# Mutations at the interface of a minibinder with bacteriohemerythrin

The binder covers a surface of bacteriohemerythrin, from an Omnitrophica bacterium, where the target's N-terminal segment lies beside parts of two helices. The patch is largely hydrophobic, but it also offers lysines, a serine and exposed backbone groups. The binder is a 76-residue minibinder that meets it with two helices of its own.

Target sequence: MVLYKLDESTTTGIPTIDSQHKELFDRVNNLLMALTLAKGNEEVSNTVNFLESYIKVHLSTEEDFMIKNSYPGYPPHKAAHAVFTNNVLKLKKEFQERGATSNLAVAAKDLVGDWFMNHIRTVDMQYVPFLKDKIK

Starting binder sequence: NLSIKQLMRIIKKILRFLRRLFRRLMRRLEREEDDENGEGAAGGADSEIIEIIMSAIFEMISFLEDLLQELEEAEQ

The predicted pose of the binder on its target:
């Protein structure tokens, strides 16, 4: 998949979270398009930095909701977020070492886009029955 | 009997074509989304087909760029 779109299987029903998921994937899509179109290292660097910054905001938002509401699944969920944070660091390292290459596009797809899509479907959806009525 | 340099030139030509095609499809997808909002949901299936084709082009570009890198290393 080179353009990520959310559907019913990735919709939590929590407006703040759904909006942030959409923005995160808009930023992933922008990175993949810039790489596919062979845009320069400066533009790619900007998109990587925006993506990393937004991921940090999003993960913090989810964790704050979980902590505030005493979600019992928070510890394994936070562990999954640590894996995702490490994936983003791997993406940045690949960019720093080799620049805007096809390897970076594959890394962005595998480490961030596909990983996070699966994370939403399997891990985020677990908190929905618990959190949905508490954070409209 | 193609040399490594000749093969690299052919691959670069194919990459330029694929990127141009990808860009055209991206602009087509943007128009389909605009039409869908203005005329209802009739354009959703066309958007799905365009996205599938774009994904295939992405994979072809990724493969050819890897091959080009290998050929460049062999030329060193």

All structures and binding effects described here are computed predictions, and none has been measured. Each variant is made from and compared with the template, meaning the best design so far. Target residues are marked as such, and all others belong to the binder.

## 1. Positions 51 and 58

The first variant has glutamine in place of Glu51 and tyrosine in place of Phe58, both on the second helix. Glu51 forms a salt bridge with target Lys5, and Phe58 lies against target Val2, Thr36, Ala105 and Lys109. Predicted binding is weaker, and no reliable pose emerges. The added hydroxyl may be costly to bury in mostly nonpolar surroundings, though either mutation could be responsible.

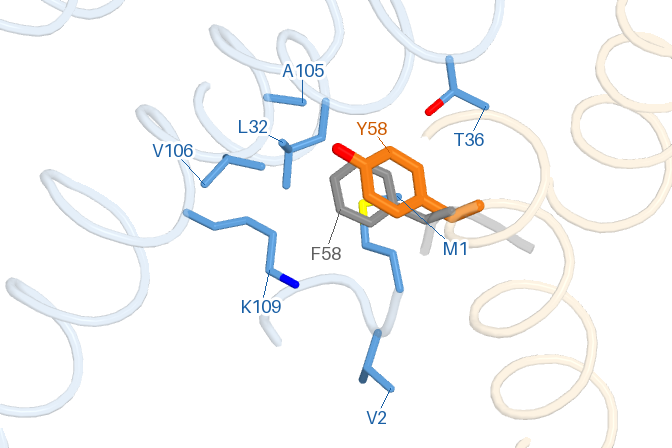
Tyrosine in place of Phe58 near target Val2, Thr36, Ala105 and Lys109, with the old side chain gray, the new one orange and target residues blue. Only one of the repeated predictions is pictured each time, with dashes for its possible hydrogen bonds; the discussion ignores those that don't recur across predictions.

## 2. Positions 22 and 62

Glutamine in place of Phe22 is paired with phenylalanine in place of Ser62. From the first helix, Phe22 contacts target Val2, Met33, Thr36 and Leu37, while Ser62 on the second only grazes target Ser102. The variant ranks worse and cannot be placed with confidence. An amide is probably a poor substitute for a ring in this hydrophobic cluster, and the bulk at 62 may also interfere.

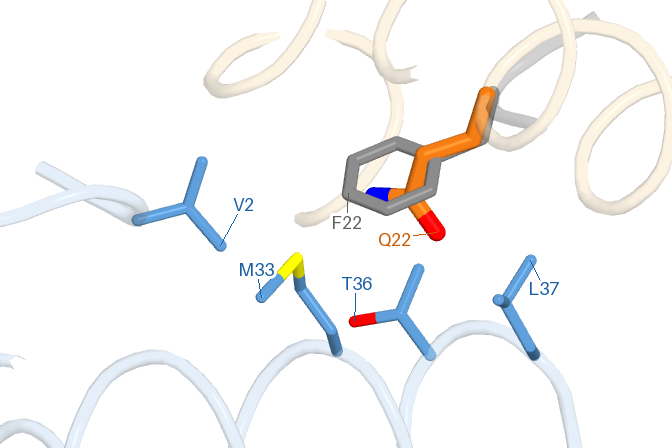
Glutamine in place of Phe22, overlaid on the template's pose, with target Val2, Met33, Thr36 and Leu37.

## 3. Positions 51 and 65

This variant carries leucine in place of Glu51, the partner of target Lys5, and threonine in place of Glu65, which rests against target Ser102 from the second helix. The pair is predicted to impair binding. Leucine offers no polar interactions at 51, but without a dependable pose the cause remains open.

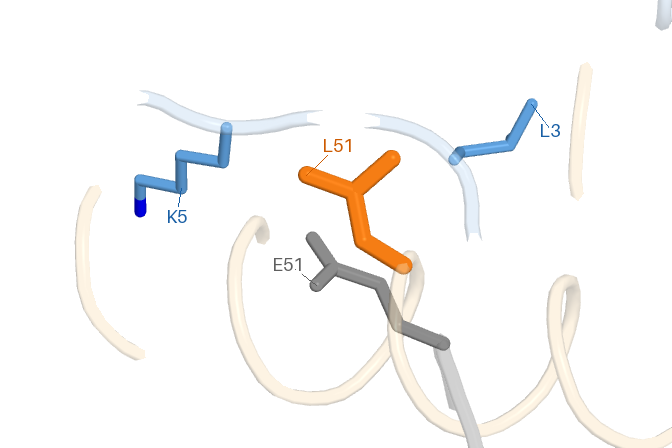
Leucine in place of Glu51, beside target Leu3 and Lys5.

## 4. Positions 19 and 23

The first helix receives glutamine in place of Arg19 and histidine in place of Arg23. Both arginines touch target Leu37, and Arg19 also contacts target Ala38 and hydrogen-bonds to the backbone of target Thr36. The variant is expected to be a weaker binder, with an uncertain pose. The shorter side chains may fail to reproduce arginine's combination of long reach and hydrogen-bond donation.

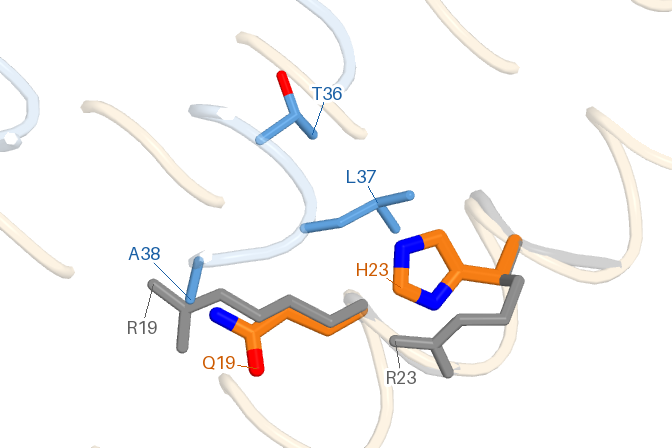
Glutamine in place of Arg19 and histidine in place of Arg23, overlaid on the template's pose, with target Thr36, Leu37 and Ala38.

## 5. Positions 26 and 51

Histidine in place of Met26 accompanies asparagine in place of Glu51. Met26, on the first helix, lies against target Met33, and Glu51 pairs with target Lys5. The variant ranks better and becomes the template.

His26 keeps the contact with target Met33, while Asn51 hydrogen-bonds to the backbone of target Leu3. Ser55 now meets target Val2, and Glu36 takes over from Glu33 in a salt bridge with target Lys5. A short amide plausibly suits the target's exposed N-terminal backbone, although its effect cannot be separated from that of His26.

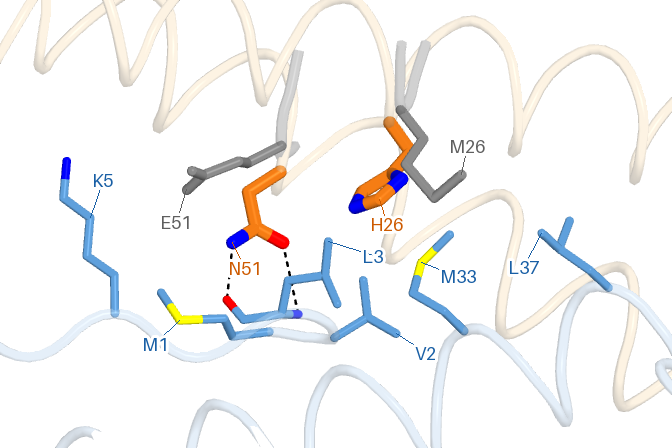
Asparagine in place of Glu51 and histidine in place of Met26, with target Leu3, Lys5 and Met33.

## 6. Positions 22, 54 and 58

The mutations are tyrosine in place of Phe22, leucine in place of Met54 and tyrosine in place of Phe58. Both phenylalanines touch target Val2 and Thr36, and Met54 on the second helix contacts target Leu3. Predicted binding is much weaker, with no trustworthy pose. The changes look conservative, but they may force hydroxyls and a branched side chain into a closely fitted nonpolar area.

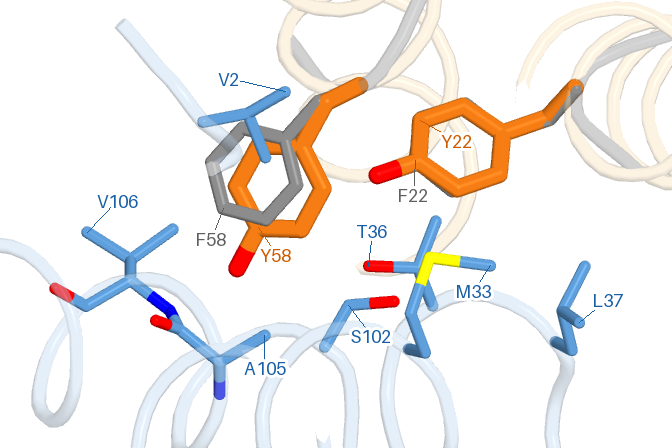
Tyrosine in place of both Phe22 and Phe58, overlaid on the template's pose, with target Val2, Met33, Thr36 and Ala105.

## 7. Positions 59 and 65

The second helix takes tyrosine in place of Glu59, which has no persistent target contact, and threonine in place of Glu65, which touches target Ser102. The pair is predicted to improve binding, and both mutations are carried forward.

Tyr59 lies against target Lys109 and hydrogen-bonds to it, and Thr65 adds a hydrogen bond to target Ser102. Tyrosine can complement both the hydrocarbon stem and the polar groups of a lysine, which may explain part of the gain. Thr65 also appears in variant 3, so the loss there may owe more to Leu51.

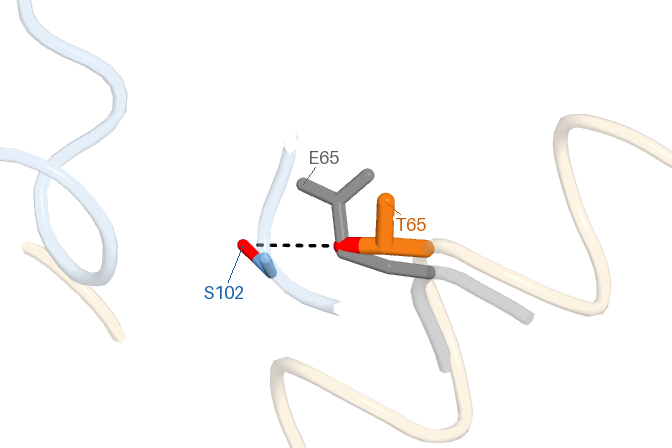
Threonine in place of Glu65, beside target Ser102.

## 8. Positions 26, 58 and 69

This variant combines phenylalanine in place of His26, leucine in place of Phe58 and alanine in place of Gln69. His26 touches target Leu3 and Met33, Phe58 spans target Val2, Thr36, Ala105, Val106 and Lys109, and Gln69, late in the second helix, brushes target Asn103. It ranks far worse.

Phe26 keeps the same partners and Ala69 has none, while Leu58 loses target Thr36 and Lys109. Arg19, Phe22 and Thr65 also lose some packing. New hydrogen bonds from Asn51, Ser55 and Tyr59 do not compensate, suggesting that filling the space at 58 matters more.

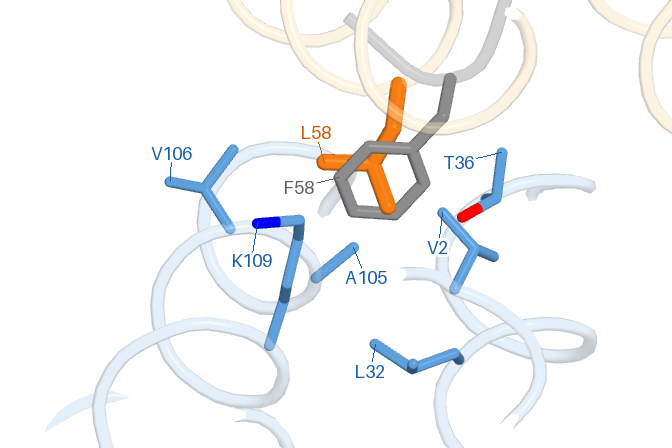
Leucine in place of Phe58, among target Val2, Thr36, Ala105, Val106 and Lys109.

## 9. Positions 54 and 58

Tyrosine in place of Met54 enlarges the residue facing target Leu3, and valine in place of Phe58 shrinks the one between target Val2, Thr36 and Ala105. The variant is expected to be a much weaker binder, and its pose is unresolved. Valine is probably too short to cover the ring's site, and an aromatic residue one turn away seems to be no substitute.

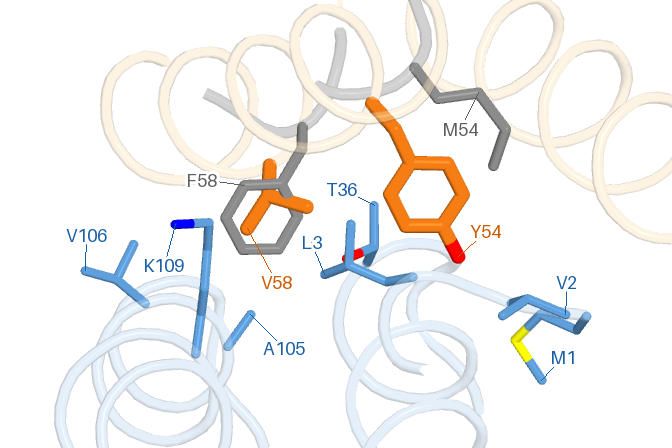
Valine in place of Phe58 and tyrosine in place of Met54, with target Val2, Leu3, Thr36 and Ala105.

## 10. Positions 19 and 65

Isoleucine in place of Arg19 comes with valine in place of Thr65. In this template both original residues hydrogen-bond to target Ser102, and Arg19 retains its contacts with target Thr36, Leu37 and Ala38. The mutations are predicted to impair binding greatly. No reliable pose is available, but neither new side chain can form hydrogen bonds, which is a plausible cause.

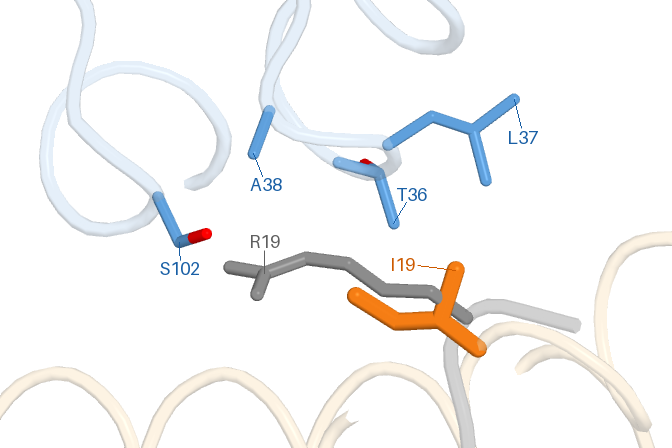
Isoleucine in place of Arg19, overlaid on the template's pose, with target Thr36, Leu37, Ala38 and Ser102.

## 11. Positions 54 and 59

Here the binder has valine in place of Met54, which contacts target Leu3, and aspartate in place of Tyr59, which engages target Lys109. Predicted binding is far weaker. Val54 touches target Val2 instead, Asp59 finds no steady partner, and Arg19 loses target Ala38. An opposite charge near the lysine apparently does not replace the reach and surface of tyrosine, though the shorter residue at 54 may share the blame.

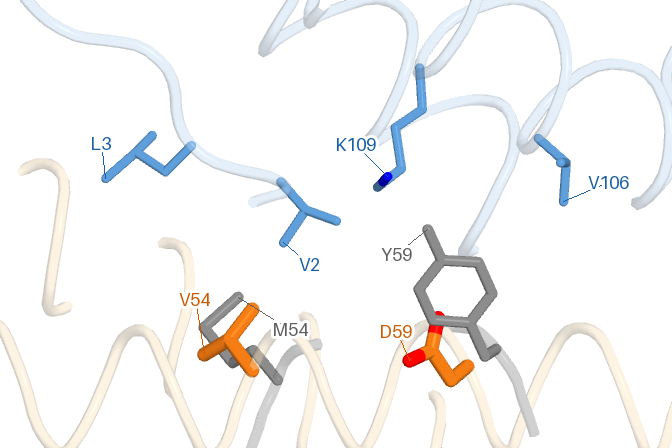
Valine in place of Met54 and aspartate in place of Tyr59, with target Val2, Leu3, Val106 and Lys109.

## 12. Positions 19 and 59

This variant has isoleucine in place of Arg19 and valine in place of Tyr59. Arg19 hydrogen-bonds to target Thr36 and Ser102, and Tyr59 to target Lys109. It ranks far worse, and the binder has no well-defined position. Short, branched hydrocarbons presumably give up both reach and polar bonding at these sites.

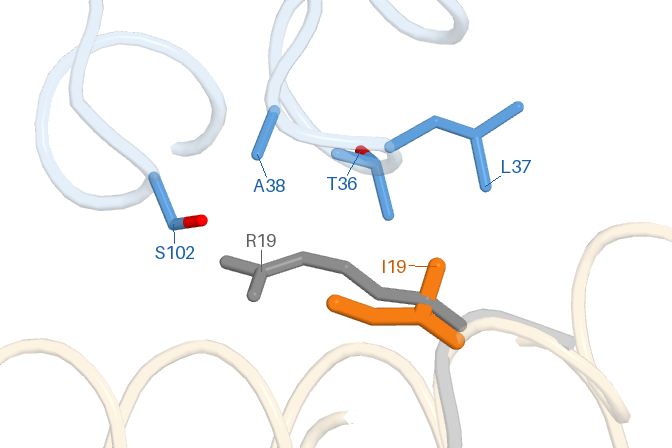
Isoleucine in place of Arg19, superimposed on the template's pose near target Thr36, Leu37, Ala38 and Ser102.

## 13. Positions 22 and 54

Glutamate in place of Phe22 and arginine in place of Met54 alter residues that together cover target Val2, Leu3, Met33, Thr36 and Leu37. The result is expected to be a far weaker binder, and no credible pose is found. Charged groups are costly to strip of water, and this largely nonpolar surface probably offers little in return.

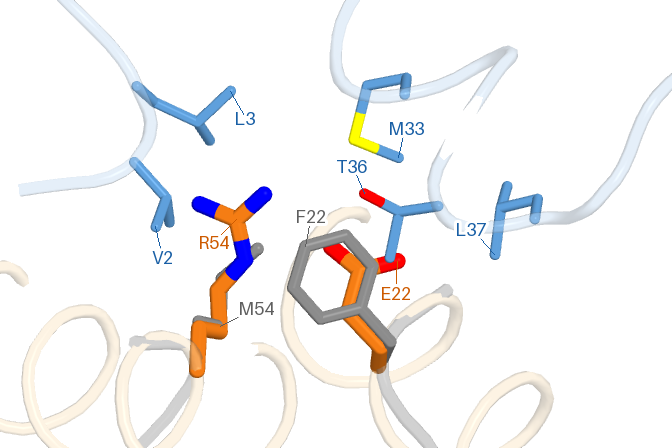
Glutamate in place of Phe22 and arginine in place of Met54, overlaid on the template's pose, with target Val2, Leu3, Met33 and Leu37.

## 14. Positions 55 and 62

The second helix receives threonine in place of Ser55 and alanine in place of Ser62. Ser55 makes only glancing contact with target Met1 and Val2, as does Ser62 with target Ser102, Asn103 and Val106. Predicted binding is stronger, and the variant becomes the template.

Thr55 rests against target Val2 and hydrogen-bonds to its backbone, while the backbone of Ala62 bonds to target Ser102. Asn51 gains contact with target Met1 and recovers the bond to the backbone of target Leu3 that lapses in variant 7, although Arg19 loses target Ala38. Threonine may help by adding a methyl group while keeping a hydroxyl, and alanine by favoring the helix.

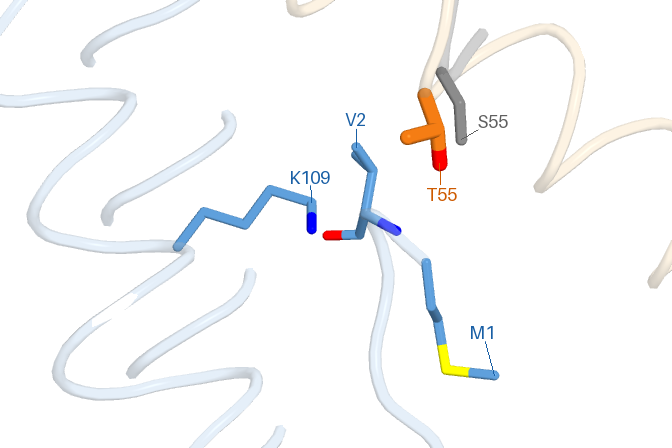
Threonine in place of Ser55, with target Met1, Val2 and Lys109.

## 15. Positions 26 and 69

Tyrosine in place of His26 is combined with glutamate in place of Gln69. His26 contacts target Leu3 and Met33, and Gln69 just reaches target Thr101. The variant ranks about the same, so the template is retained. Tyr26 keeps both partners, Glu69 makes no lasting contact, and Glu33 loses its packing against target Lys5. Position 26 appears to accept more than one kind of ring.

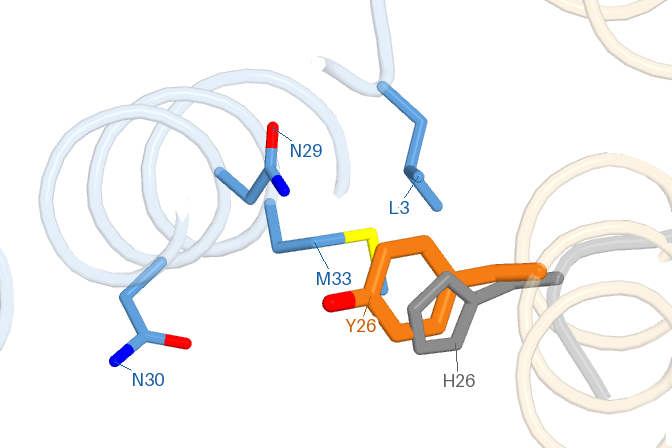
Tyrosine in place of His26, with target Leu3, Asn29, Asn30 and Met33.

## 16. Positions 59 and 65

The mutations are asparagine in place of Tyr59 and valine in place of Thr65. Tyr59 lies against target Val106 and Lys109, hydrogen-bonding to the latter, and Thr65 touches target Ser102. The pair is predicted to impair binding severely.

Asn59 scarcely reaches target Lys109, and Val65 moves to target Asn103 and Val106. The whole binder shifts, gaining some contacts but separating Arg19 from target Thr36 and Leu37, and Phe22 from target Val2. Tyr59, Thr65 or both may therefore help hold the binder in register.

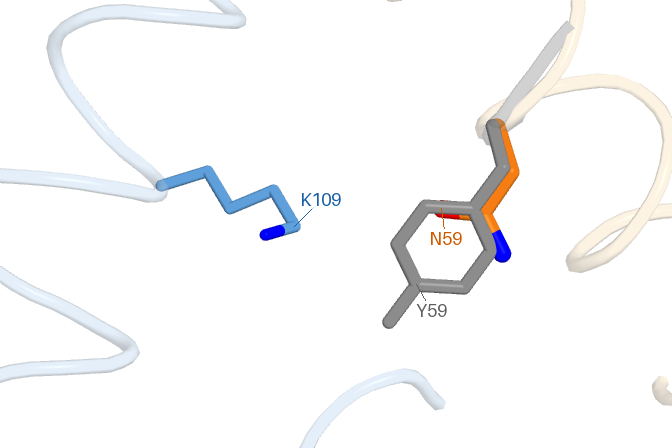
Asparagine in place of Tyr59 beside target Lys109, with the template overlaid on the variant's pose.

## 17. Positions 19 and 58

This variant has leucine in place of Arg19 and tyrosine in place of Phe58. Arg19 bonds to the backbone of target Thr36 and touches target Leu37, while Phe58 sits among target Val2, Thr36, Ala105, Val106 and Lys109. It ranks far worse, with no dependable pose. A lost hydrogen bond and a buried hydroxyl are both plausible causes, consistent with earlier variants at these positions.

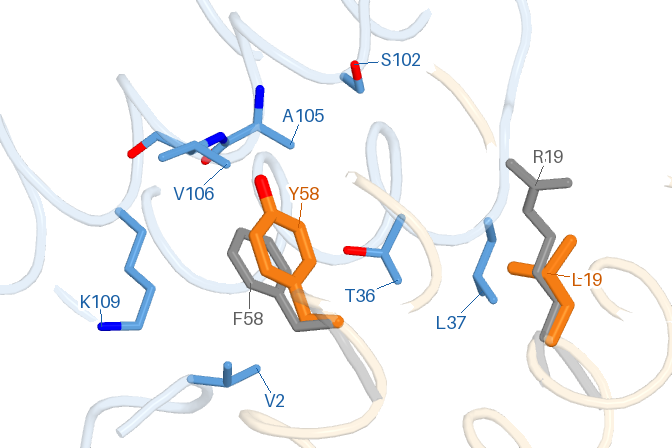
Tyrosine in place of Phe58 and leucine in place of Arg19, overlaid on the template's pose, with target Val2, Thr36, Leu37 and Ala105.

## 18. Positions 29, 66 and 69

Methionine in place of Leu29 joins glycine in place of Asp66 and glutamate in place of Gln69. Leu29, on the first helix, contacts target Leu3, while Asp66 and Gln69 lightly touch target Ser102 and Thr101, respectively. The variant is expected to be a stronger binder, and all three mutations are kept.

Met29 stays on target Leu3, and Gly66 remains marginal. Glu69 now lies against target Thr101 and hydrogen-bonds to the backbone and side chain of target Ser102. Thr55 gains target Met1, and Phe58 loses target Val106. Since Glu69 has no steady contact in variant 15, removing the nearby negative charge of Asp66 may be what lets it settle here.

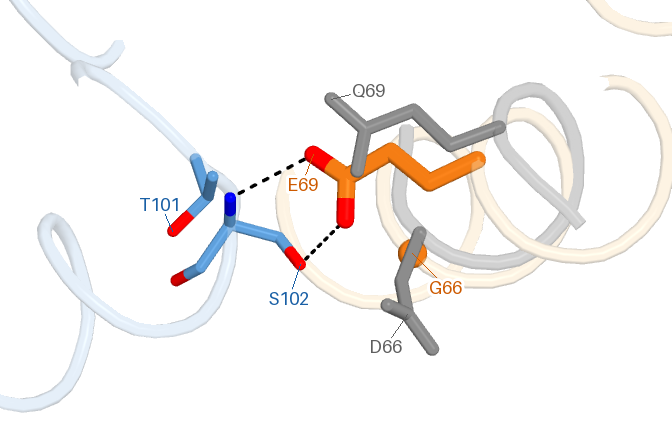
Glutamate in place of Gln69 and glycine in place of Asp66, with target Thr101 and Ser102.

## The final design and what the target favors

Variant 18 is the best design overall. It ranks far better than the starting binder, and its interface is predicted with confidence. It carries His26, Met29, Asn51, Thr55, Tyr59, Ala62, Thr65, Gly66 and Glu69.

Final binder sequence: NLSIKQLMRIIKKILRFLRRLFRRLHRRMEREEDDENGEGAAGGADSEIINIIMTAIFYMIAFLTGLLEELEEAEQ

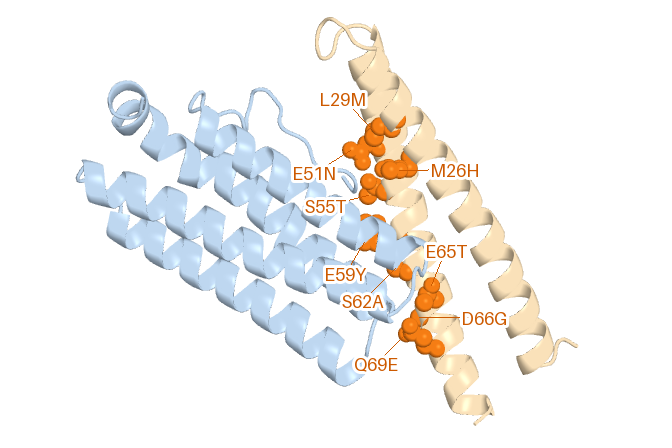
The final complex, with the target pale blue, the binder pale orange and the side chains that differ from the start as orange spheres.

Because every variant combines mutations, the preferences of single positions are inferred. The predictions favor a hydrophobic center, with Phe22 against target Val2, Met33, Thr36 and Leu37, Phe58 against target Val2, Leu32, Thr36, Ala105 and Lys109, and a flexible Met54 on target Leu3. Position 26 seems more tolerant, accepting histidine or tyrosine.

Around this center, they favor side chains that both pack and hydrogen-bond: a long Arg19 for the backbone of target Thr36, compact Asn51 and Thr55 for the target's N-terminal backbone, and Tyr59 for target Lys109. Near target Ser102, they favor Thr65 and Glu69, together with small residues at 62 and 66.

The predictions argue against hydroxyls, charges or smaller side chains at the two phenylalanines, against replacing Met54, and against shortening Arg19 or Tyr59. Every predicted gain leaves Phe22, Met54 and Phe58 intact and adds hydrogen bonds around them.